Interviewer: Which surface does this 64-residue minibinder cover on its target, a TLDc domain-containing protein from Rhizophagus? These are the sequences at the outset.
Target: MFADCIDKSLKMIPYKFNLIFRASRDGNTAETFYNKCNNKGATIIVVKIKGTNQLVGGYNPLDWDGGPIFKNTRNSFIFIFNDYRNINTGKIGRVTDASHAVGCNPYWGPIFGNGNDIARHPDYGWRSKPKSFPNLNIPKSFEIDDYEAFQVVKNRF
Starting binder: MTEDEALEIASWAMIAASPLGRKAIAGEATDEEIESLIEILAKNRGISKEEAKKELEEFLKYYR

Co-folded model of the target and the binder:
Amino acid sequence: MFADCIDKSLKMIPYKFNLIFRASRDGNTAETFYNKCNNKGATIIVVKIKGTNQLVGGYNPLDWDGGPIFKNTRNSFIFIFNDYRNINTGKIGRVTDASHAVGCNPYWGPIFGNGNDIARHPDYGWRSKPKSFPNLNIPKSFEIDDYEAFQVVKNRF
Amino acid sequence: MTEDEALEIASWAMIAASPLGRKAIAGEATDEEIESLIEILAKNRGISKEEAKKELEEFLKYYR
């Protein structure tokens, strides 16, 4: 960050994350996700994997819209914390297949990648197969405790 | 998006998305937990721990 070179007593806060959806609060359906998250700009999706300390998710710089559609961006990434109590366990993977970075589907919910790299299958639950993003060793199939969406707002000036 | 911008977003997204980062945003993190966040931010952003400390403090002030 360049801010330290300007004035050590005045630091710009880079980002604010506003909670706009939580499945346990709002309902764990694709319809509810899109009702809360459509047209909110950039968001980050956070998923807590049941029975582990793992936290997985993805960044979508574009609007959600319910789909069905894949959206093109080079600015999406996915992530995992292998142990959310130790932030040092985090890994990030930037999208490598930009034309399939982010998907919307009215029966699935949010989709990252064409593998699908992180998605909730309507019949089989949450799954991960690397294709459009680097392999971060996300569990191939998992149940969740909860998932959330945060609106991402850049706070520079 | 530049690589620096993606790394910056990813670094702050990881902080905010983590249970530890949320605890810090809520004002509930211990000094040891704050130090852990500083170390992660420094590593993820490629900056000194002193710089990361100042950035985290500014980040947290925004939420209060």

Designer: It covers a mostly greasy face built from β-strands. The target's F17, I44, V46, L55, F77, F79, F81, I92, F150 and V152 supply hydrophobic side chains, while K16, R94 and E148 add charge. I87 and Y84 lie at one side, and the loop residues I13 and P14 at another. The binder's helix 1 lies across the strands, with helices 3 and 4 also touching the target. Structures and binding effects here are all computed, none measured, so whether any design really binds is unknown.

Interviewer: Trial 1 is Y62M, near the end of the binder's helix 4. What does swapping tyrosine for methionine do?

Designer: It is expected to enhance affinity, so it joins the parent sequence. Y62 packs against the target's K16 and N155. M62 keeps K16, adds I13 and Y15, and its backbone hydrogen-bonds to K16. Methionine's flexible, greasy chain probably suits I13 better than tyrosine does.

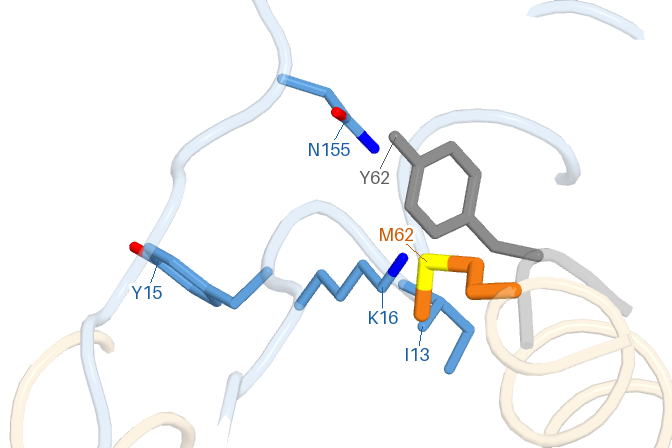
Close-up of Y62M, with the old side chain in gray, the new one in orange and the target's I13, Y15, K16 and N155 in blue. Throughout, dashed lines are the polar contacts of just the one model drawn; only those that persist from model to model count as bonds in the text.

Interviewer: Trial 2 pairs A6V with W12M, both in helix 1. How does the pair fare?

Designer: It is expected to reduce affinity, and the parent sequence stays. Position 6 trades the target's F77 for R94. W12 touches I13 and F17, but M12 keeps only F17. Losing a broad aromatic ring may hurt, though the trial cannot separate the two replacements.

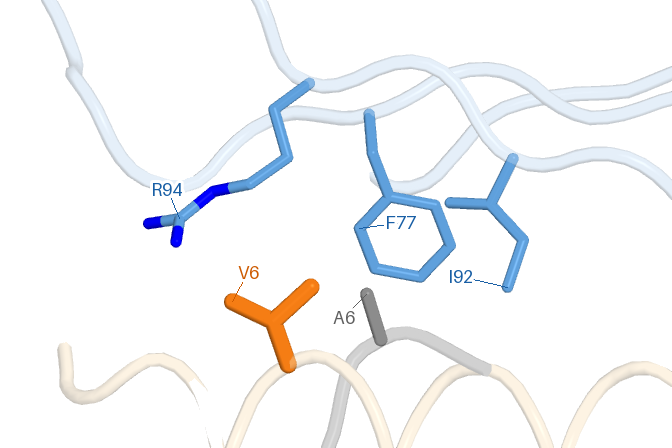
Close-up of A6V beside the target's F77, I92 and R94.

Interviewer: Trial 3 is S11L, also in helix 1. Does a larger, greasier side chain matter there?

Designer: Hardly: predicted affinity is about the same, and the parent sequence is kept. S11 only grazes the target's F81 and I87, whereas L11 settles on I87. The firmer contact with one residue may simply offset the lost touch on the other.

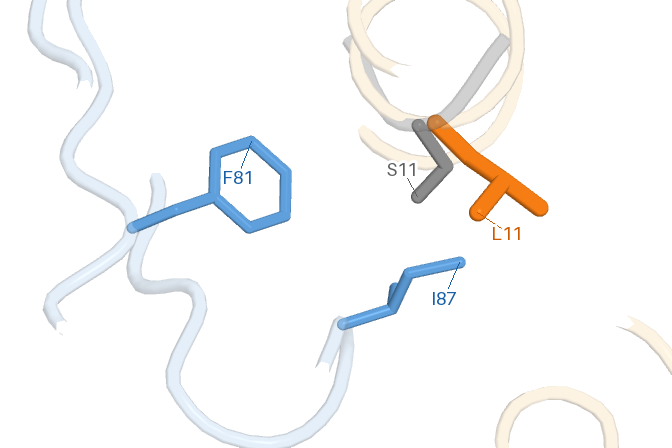
Close-up of S11L beside the target's F81 and I87.

Interviewer: Trial 4 is N44L, in helix 3. What follows from replacing asparagine with leucine?

Designer: This one is expected to reduce affinity, so N44 remains. Both side chains pack on the target's I87, so leucine gains no new partner. Meanwhile two backbone hydrogen bonds disappear elsewhere, from the binder's M1 to N75 and from M62 to K16. Those losses may account for the result.

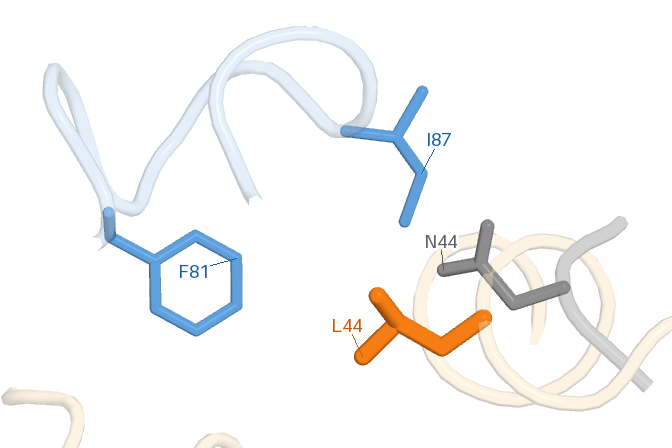
Close-up of N44L, the old binder laid onto the new pose, with the target's F81 and I87.

Interviewer: Trial 5 is E5M, near the start of helix 1. What does removing that negative charge do?

Designer: It is expected to reduce affinity, and E5 stays. Either side chain makes only slight contact with the target's Y15 and K154. The contacts therefore don't explain the drop.

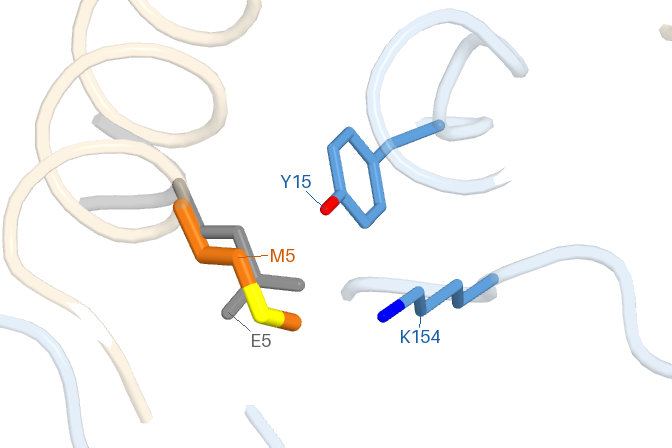
Close-up of E5M beside the target's Y15 and K154.

Interviewer: Trial 6 is F59A, in helix 4. How much depends on the phenylalanine ring?

Designer: A great deal: the replacement is expected to reduce affinity sharply, and F59 is retained. The ring packs on the target's I13 and F17. The model cannot place the alanine variant with confidence, but so small a side chain presumably leaves much of that greasy contact unfilled.

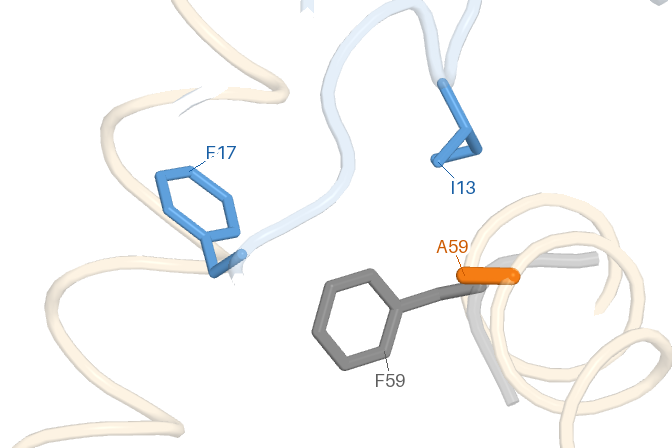
Close-up of F59A, the variant laid onto the earlier design's pose, with the target's I13 and F17.

Interviewer: Trial 7 joins A13Y in helix 1 to I40A in helix 3. One side chain grows and the other shrinks. What happens?

Designer: Together they are expected to reduce affinity, so neither is adopted. A13 sits on the target's F17 and I44, while I40 just brushes R85. The variant's pose is uncertain. Tyrosine may be too bulky for position 13, but the pairing leaves that unproven.

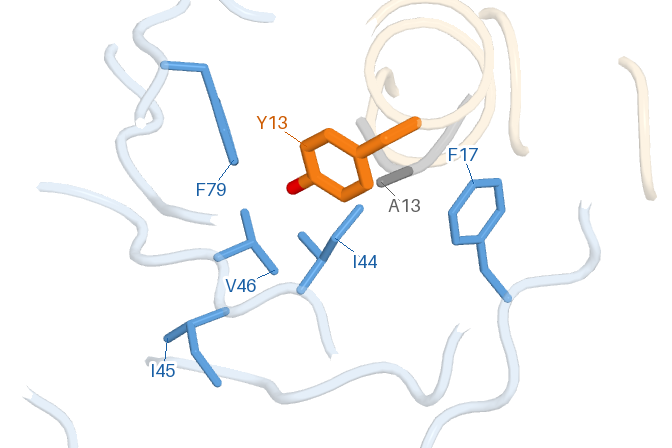
Close-up of A13Y beside the target's F17, I44, I45, V46 and F79.

Interviewer: Trial 8 is M14E, in the middle of helix 1. How does a negative charge do there?

Designer: Badly: it is expected to reduce affinity by a large margin, and M14 stays. The methionine packs among the target's L55, F81, Y84 and I87. No reliable placement emerges for E14, and a charged group is probably costly in such greasy surroundings.

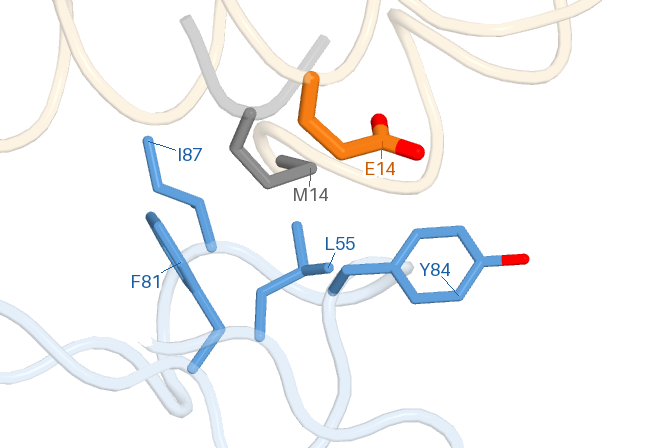
Close-up of M14E beside the target's L55, F81, Y84 and I87.

Interviewer: Trial 9 combines S11D in helix 1 with E55R in helix 4. What do these charge changes do?

Designer: The pair is expected to reduce affinity, leaving the parent sequence unchanged. D11 packs on the target's I87, a poor partner for a charge. E55 packs on M12, but R55 holds no steady contact. M62 gains P14, evidently not enough to compensate. Which replacement does the harm is unresolved.

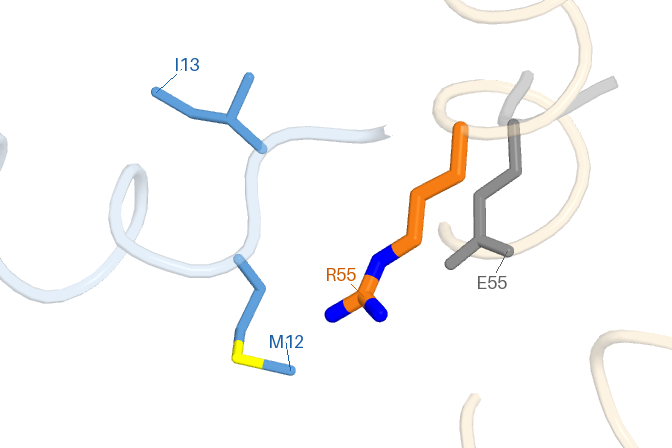
Close-up of E55R beside the target's M12 and I13.

Interviewer: Trial 10 is A13V, a smaller step up in size at position 13. What does it do?

Designer: It too is expected to reduce affinity, so alanine remains. V13 keeps the target's F17 and I44 and even adds F79. However, the binder's A17 loses F150, and M62 loses its backbone hydrogen bond to K16. The added bulk may disturb the fit nearby, which would also agree with the A13Y pair.

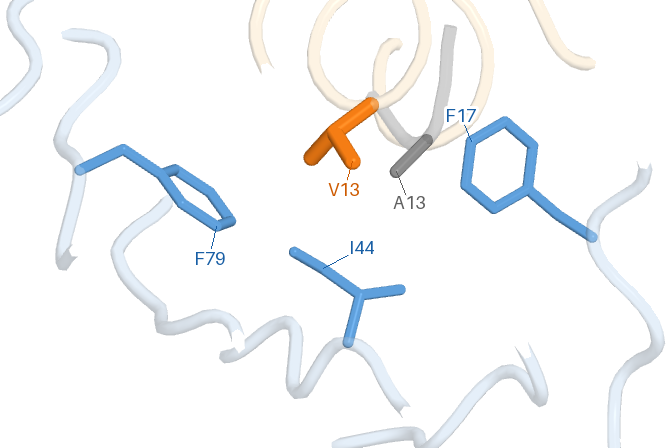
Close-up of A13V beside the target's F17, I44 and F79.

Interviewer: Trial 11 is Y63E, at the tail of helix 4. What becomes of tyrosine's role?

Designer: The replacement is expected to reduce affinity, and Y63 stays. Both side chains reach the target's K16 and hydrogen-bond to the backbone of F17. What glutamate lacks is tyrosine's packing on F17. That lost aromatic contact probably outweighs any attraction between glutamate and lysine.

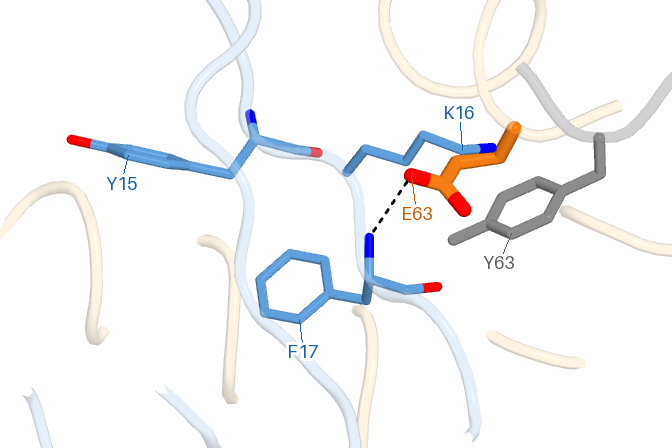
Close-up of Y63E beside the target's Y15, K16 and F17.

Interviewer: Trial 12 is A10L, in helix 1 over the strands. What does the longer side chain bring?

Designer: A large gain: it is expected to enhance affinity strongly, and L10 enters the parent sequence. A10 already touches the target's F77, F79 and F81; L10 keeps all three and adds I92. The likely reason is fuller greasy packing, which outweighs lost contacts from M14 to Y84 and from A17 to V46.

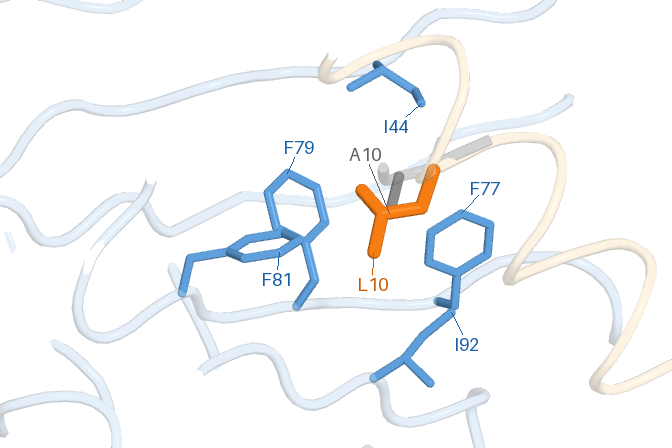
Close-up of A10L beside the target's I44, F77, F79, F81 and I92.

Interviewer: Trial 13 pairs E3M with E8D, both in helix 1. How does the binder respond?

Designer: The pair is expected to reduce affinity severely, so both glutamates stay. E3 forms a salt bridge with the target's R94; M3 instead packs on N75, F77 and R94. D8 still packs on Y15 and gains a hydrogen bond to it. The whole pose shifts, and losing the salt bridge may contribute, but the two effects can't be separated.

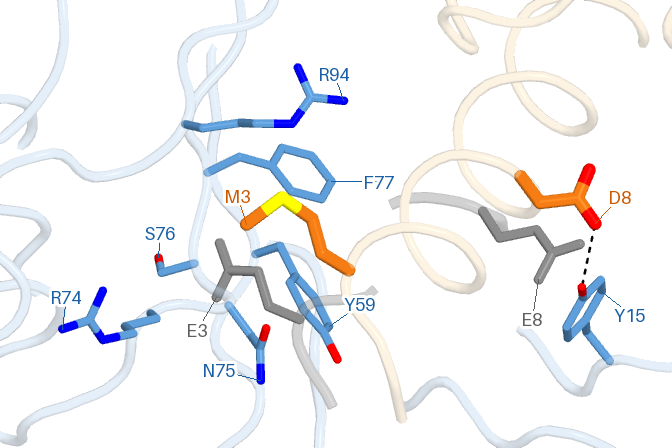
Close-up of E3M and E8D, the old binder laid onto the new pose, with the target's Y15, Y59, R74, N75, S76, F77 and R94.

Interviewer: Trial 14 joins M14F to A16L, again in helix 1. What do two larger greasy side chains do?

Designer: Together they are expected to enhance affinity, and both join the parent sequence. F14 keeps the target's L55 and F81 and adds Y84, while L16 keeps F17 and adds F150. Broader hydrophobic contact is the likely benefit, despite some contacts lost elsewhere. The credit belongs to the pair, since neither is tested alone.

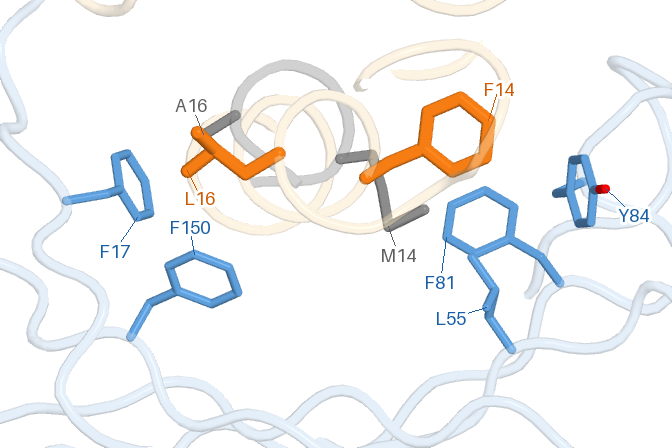
Close-up of M14F and A16L beside the target's F17, L55, F81, Y84 and F150.

Interviewer: Trial 15 combines L7F in helix 1 with N44H in helix 3. What is the effect?

Designer: It is expected to reduce affinity by a wide margin, and neither is kept. L7 packs on the target's I92, but F7 finds no steady partner. H44 does pack on I87. Nearby, F14 loses L55 and I9 loses V152. The larger ring at position 7 may fit poorly, though the pairing keeps this tentative.

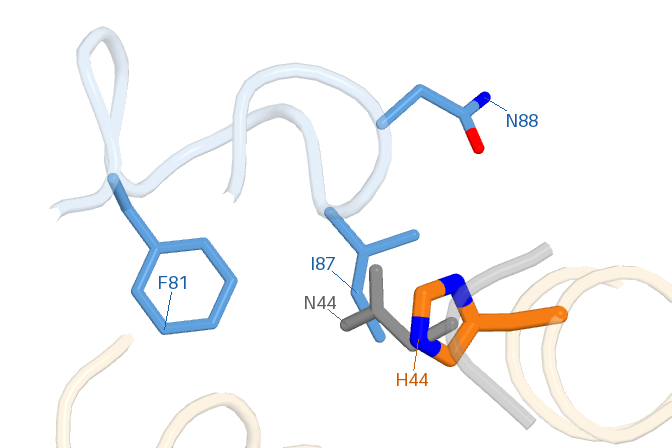
Close-up of N44H beside the target's F81, I87 and N88.

Interviewer: Trial 16 is N44M, at that same helix 3 position. How does methionine behave?

Designer: It is expected to enhance affinity, so M44 is carried forward. N44 barely reaches the target's F81 here, while M44 packs on both F81 and I87. Leucine in trial 4 rests on I87 alone, so methionine's longer, flexible chain may be what helps. The surrounding sequence also differs between those trials.

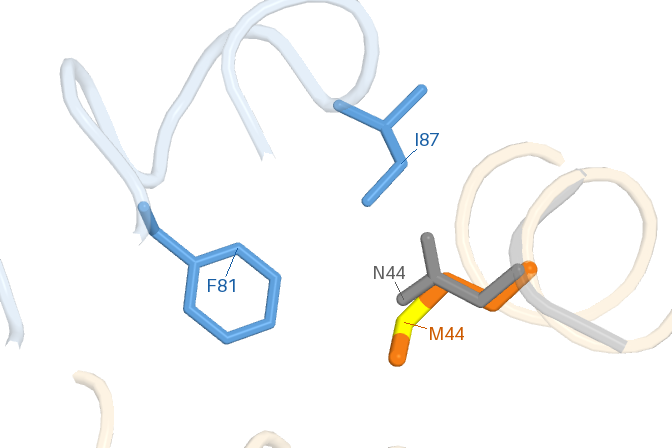
Close-up of N44M beside the target's F81 and I87.

Interviewer: Trial 17 is A17E, toward the end of helix 1. What does glutamate do in alanine's place?

Designer: It is expected to reduce affinity drastically, and A17 stays. Alanine packs on the target's V46 and F150. E17 touches those and L55, but its negative charge also lies close to E148. Repulsion between like charges, in a largely greasy setting, is a plausible cause.

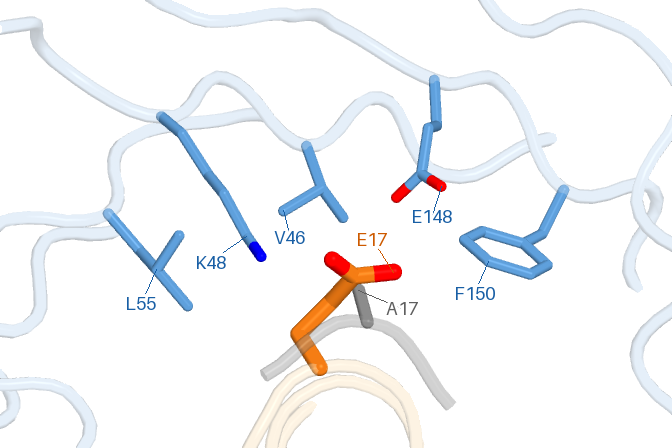
Close-up of A17E beside the target's V46, K48, L55, E148 and F150.

Interviewer: Trial 18 is I9Q, in helix 1. Can a polar side chain stand in for isoleucine?

Designer: Not according to the model, which expects it to reduce affinity greatly; I9 remains. Isoleucine packs on the target's Y15, F17, Y59 and V152. Q9 has no dependable pose, and its polar group is probably a poor match for that greasy cluster.

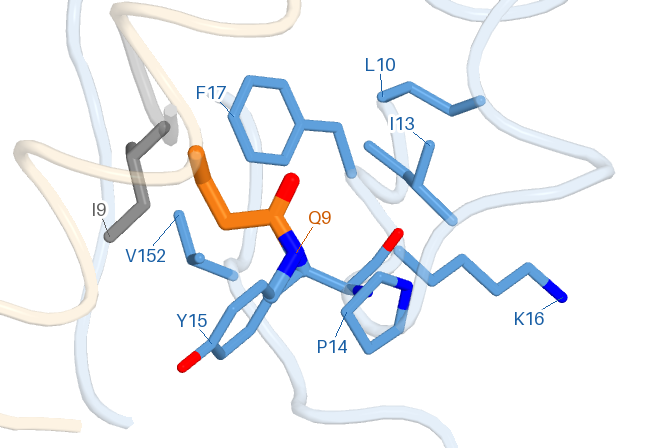
Close-up of I9Q beside the binder's L10 and the target's I13, P14, Y15, K16, F17 and V152.

Interviewer: Where does that leave the design?

Designer: The best sequence carries Y62M, A10L, M14F, A16L and N44M, and its predicted affinity is far better than the starting binder's.
Final binder: MTEDEALEILSWAFILASPLGRKAIAGEATDEEIESLIEILAKMRGISKEEAKKELEEFLKMYR

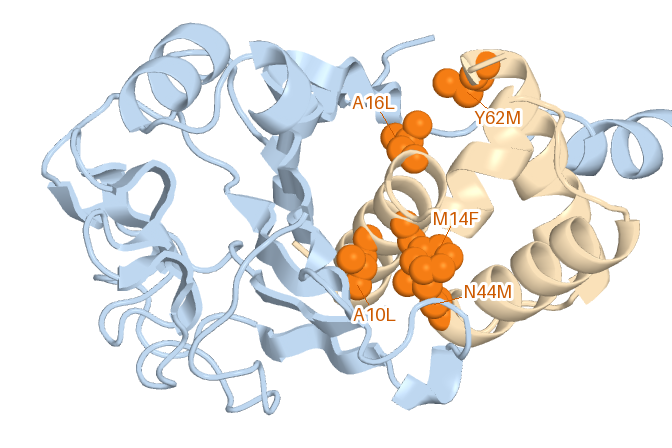
The whole final complex, target in pale blue and binder in pale orange, with the side chains that differ from the start as orange spheres.

Interviewer: What does this target want from a binder?

Designer: The predictions favor a greasy helix 1 across the strands. Position 10 wants leucine against F77, F79, F81 and I92, and position 9 wants isoleucine rather than a polar group. Phenylalanine at 14 and leucine at 16 look good as a pair. Positions 13 and 17 favor small alanine: valine is unfavorable at 13, and glutamate at 17.

On the other helices, F59 and Y63 supply aromatic contact with F17, and F59 also covers I13. Methionine suits 62, near I13, and 44, where it spans F81 and I87; leucine at 44 does not help.

Around the rim, matched charges look worth keeping: the binder's E3 with R94, R22 with E148, and E55 with K11. Evidence for E3 and E55 comes only from paired replacements, and R22 is never varied. The clearest thing to avoid is a charge in the greasy center, as at 14 or 17. Extra size pays only where it finds new partners without upsetting its neighbors.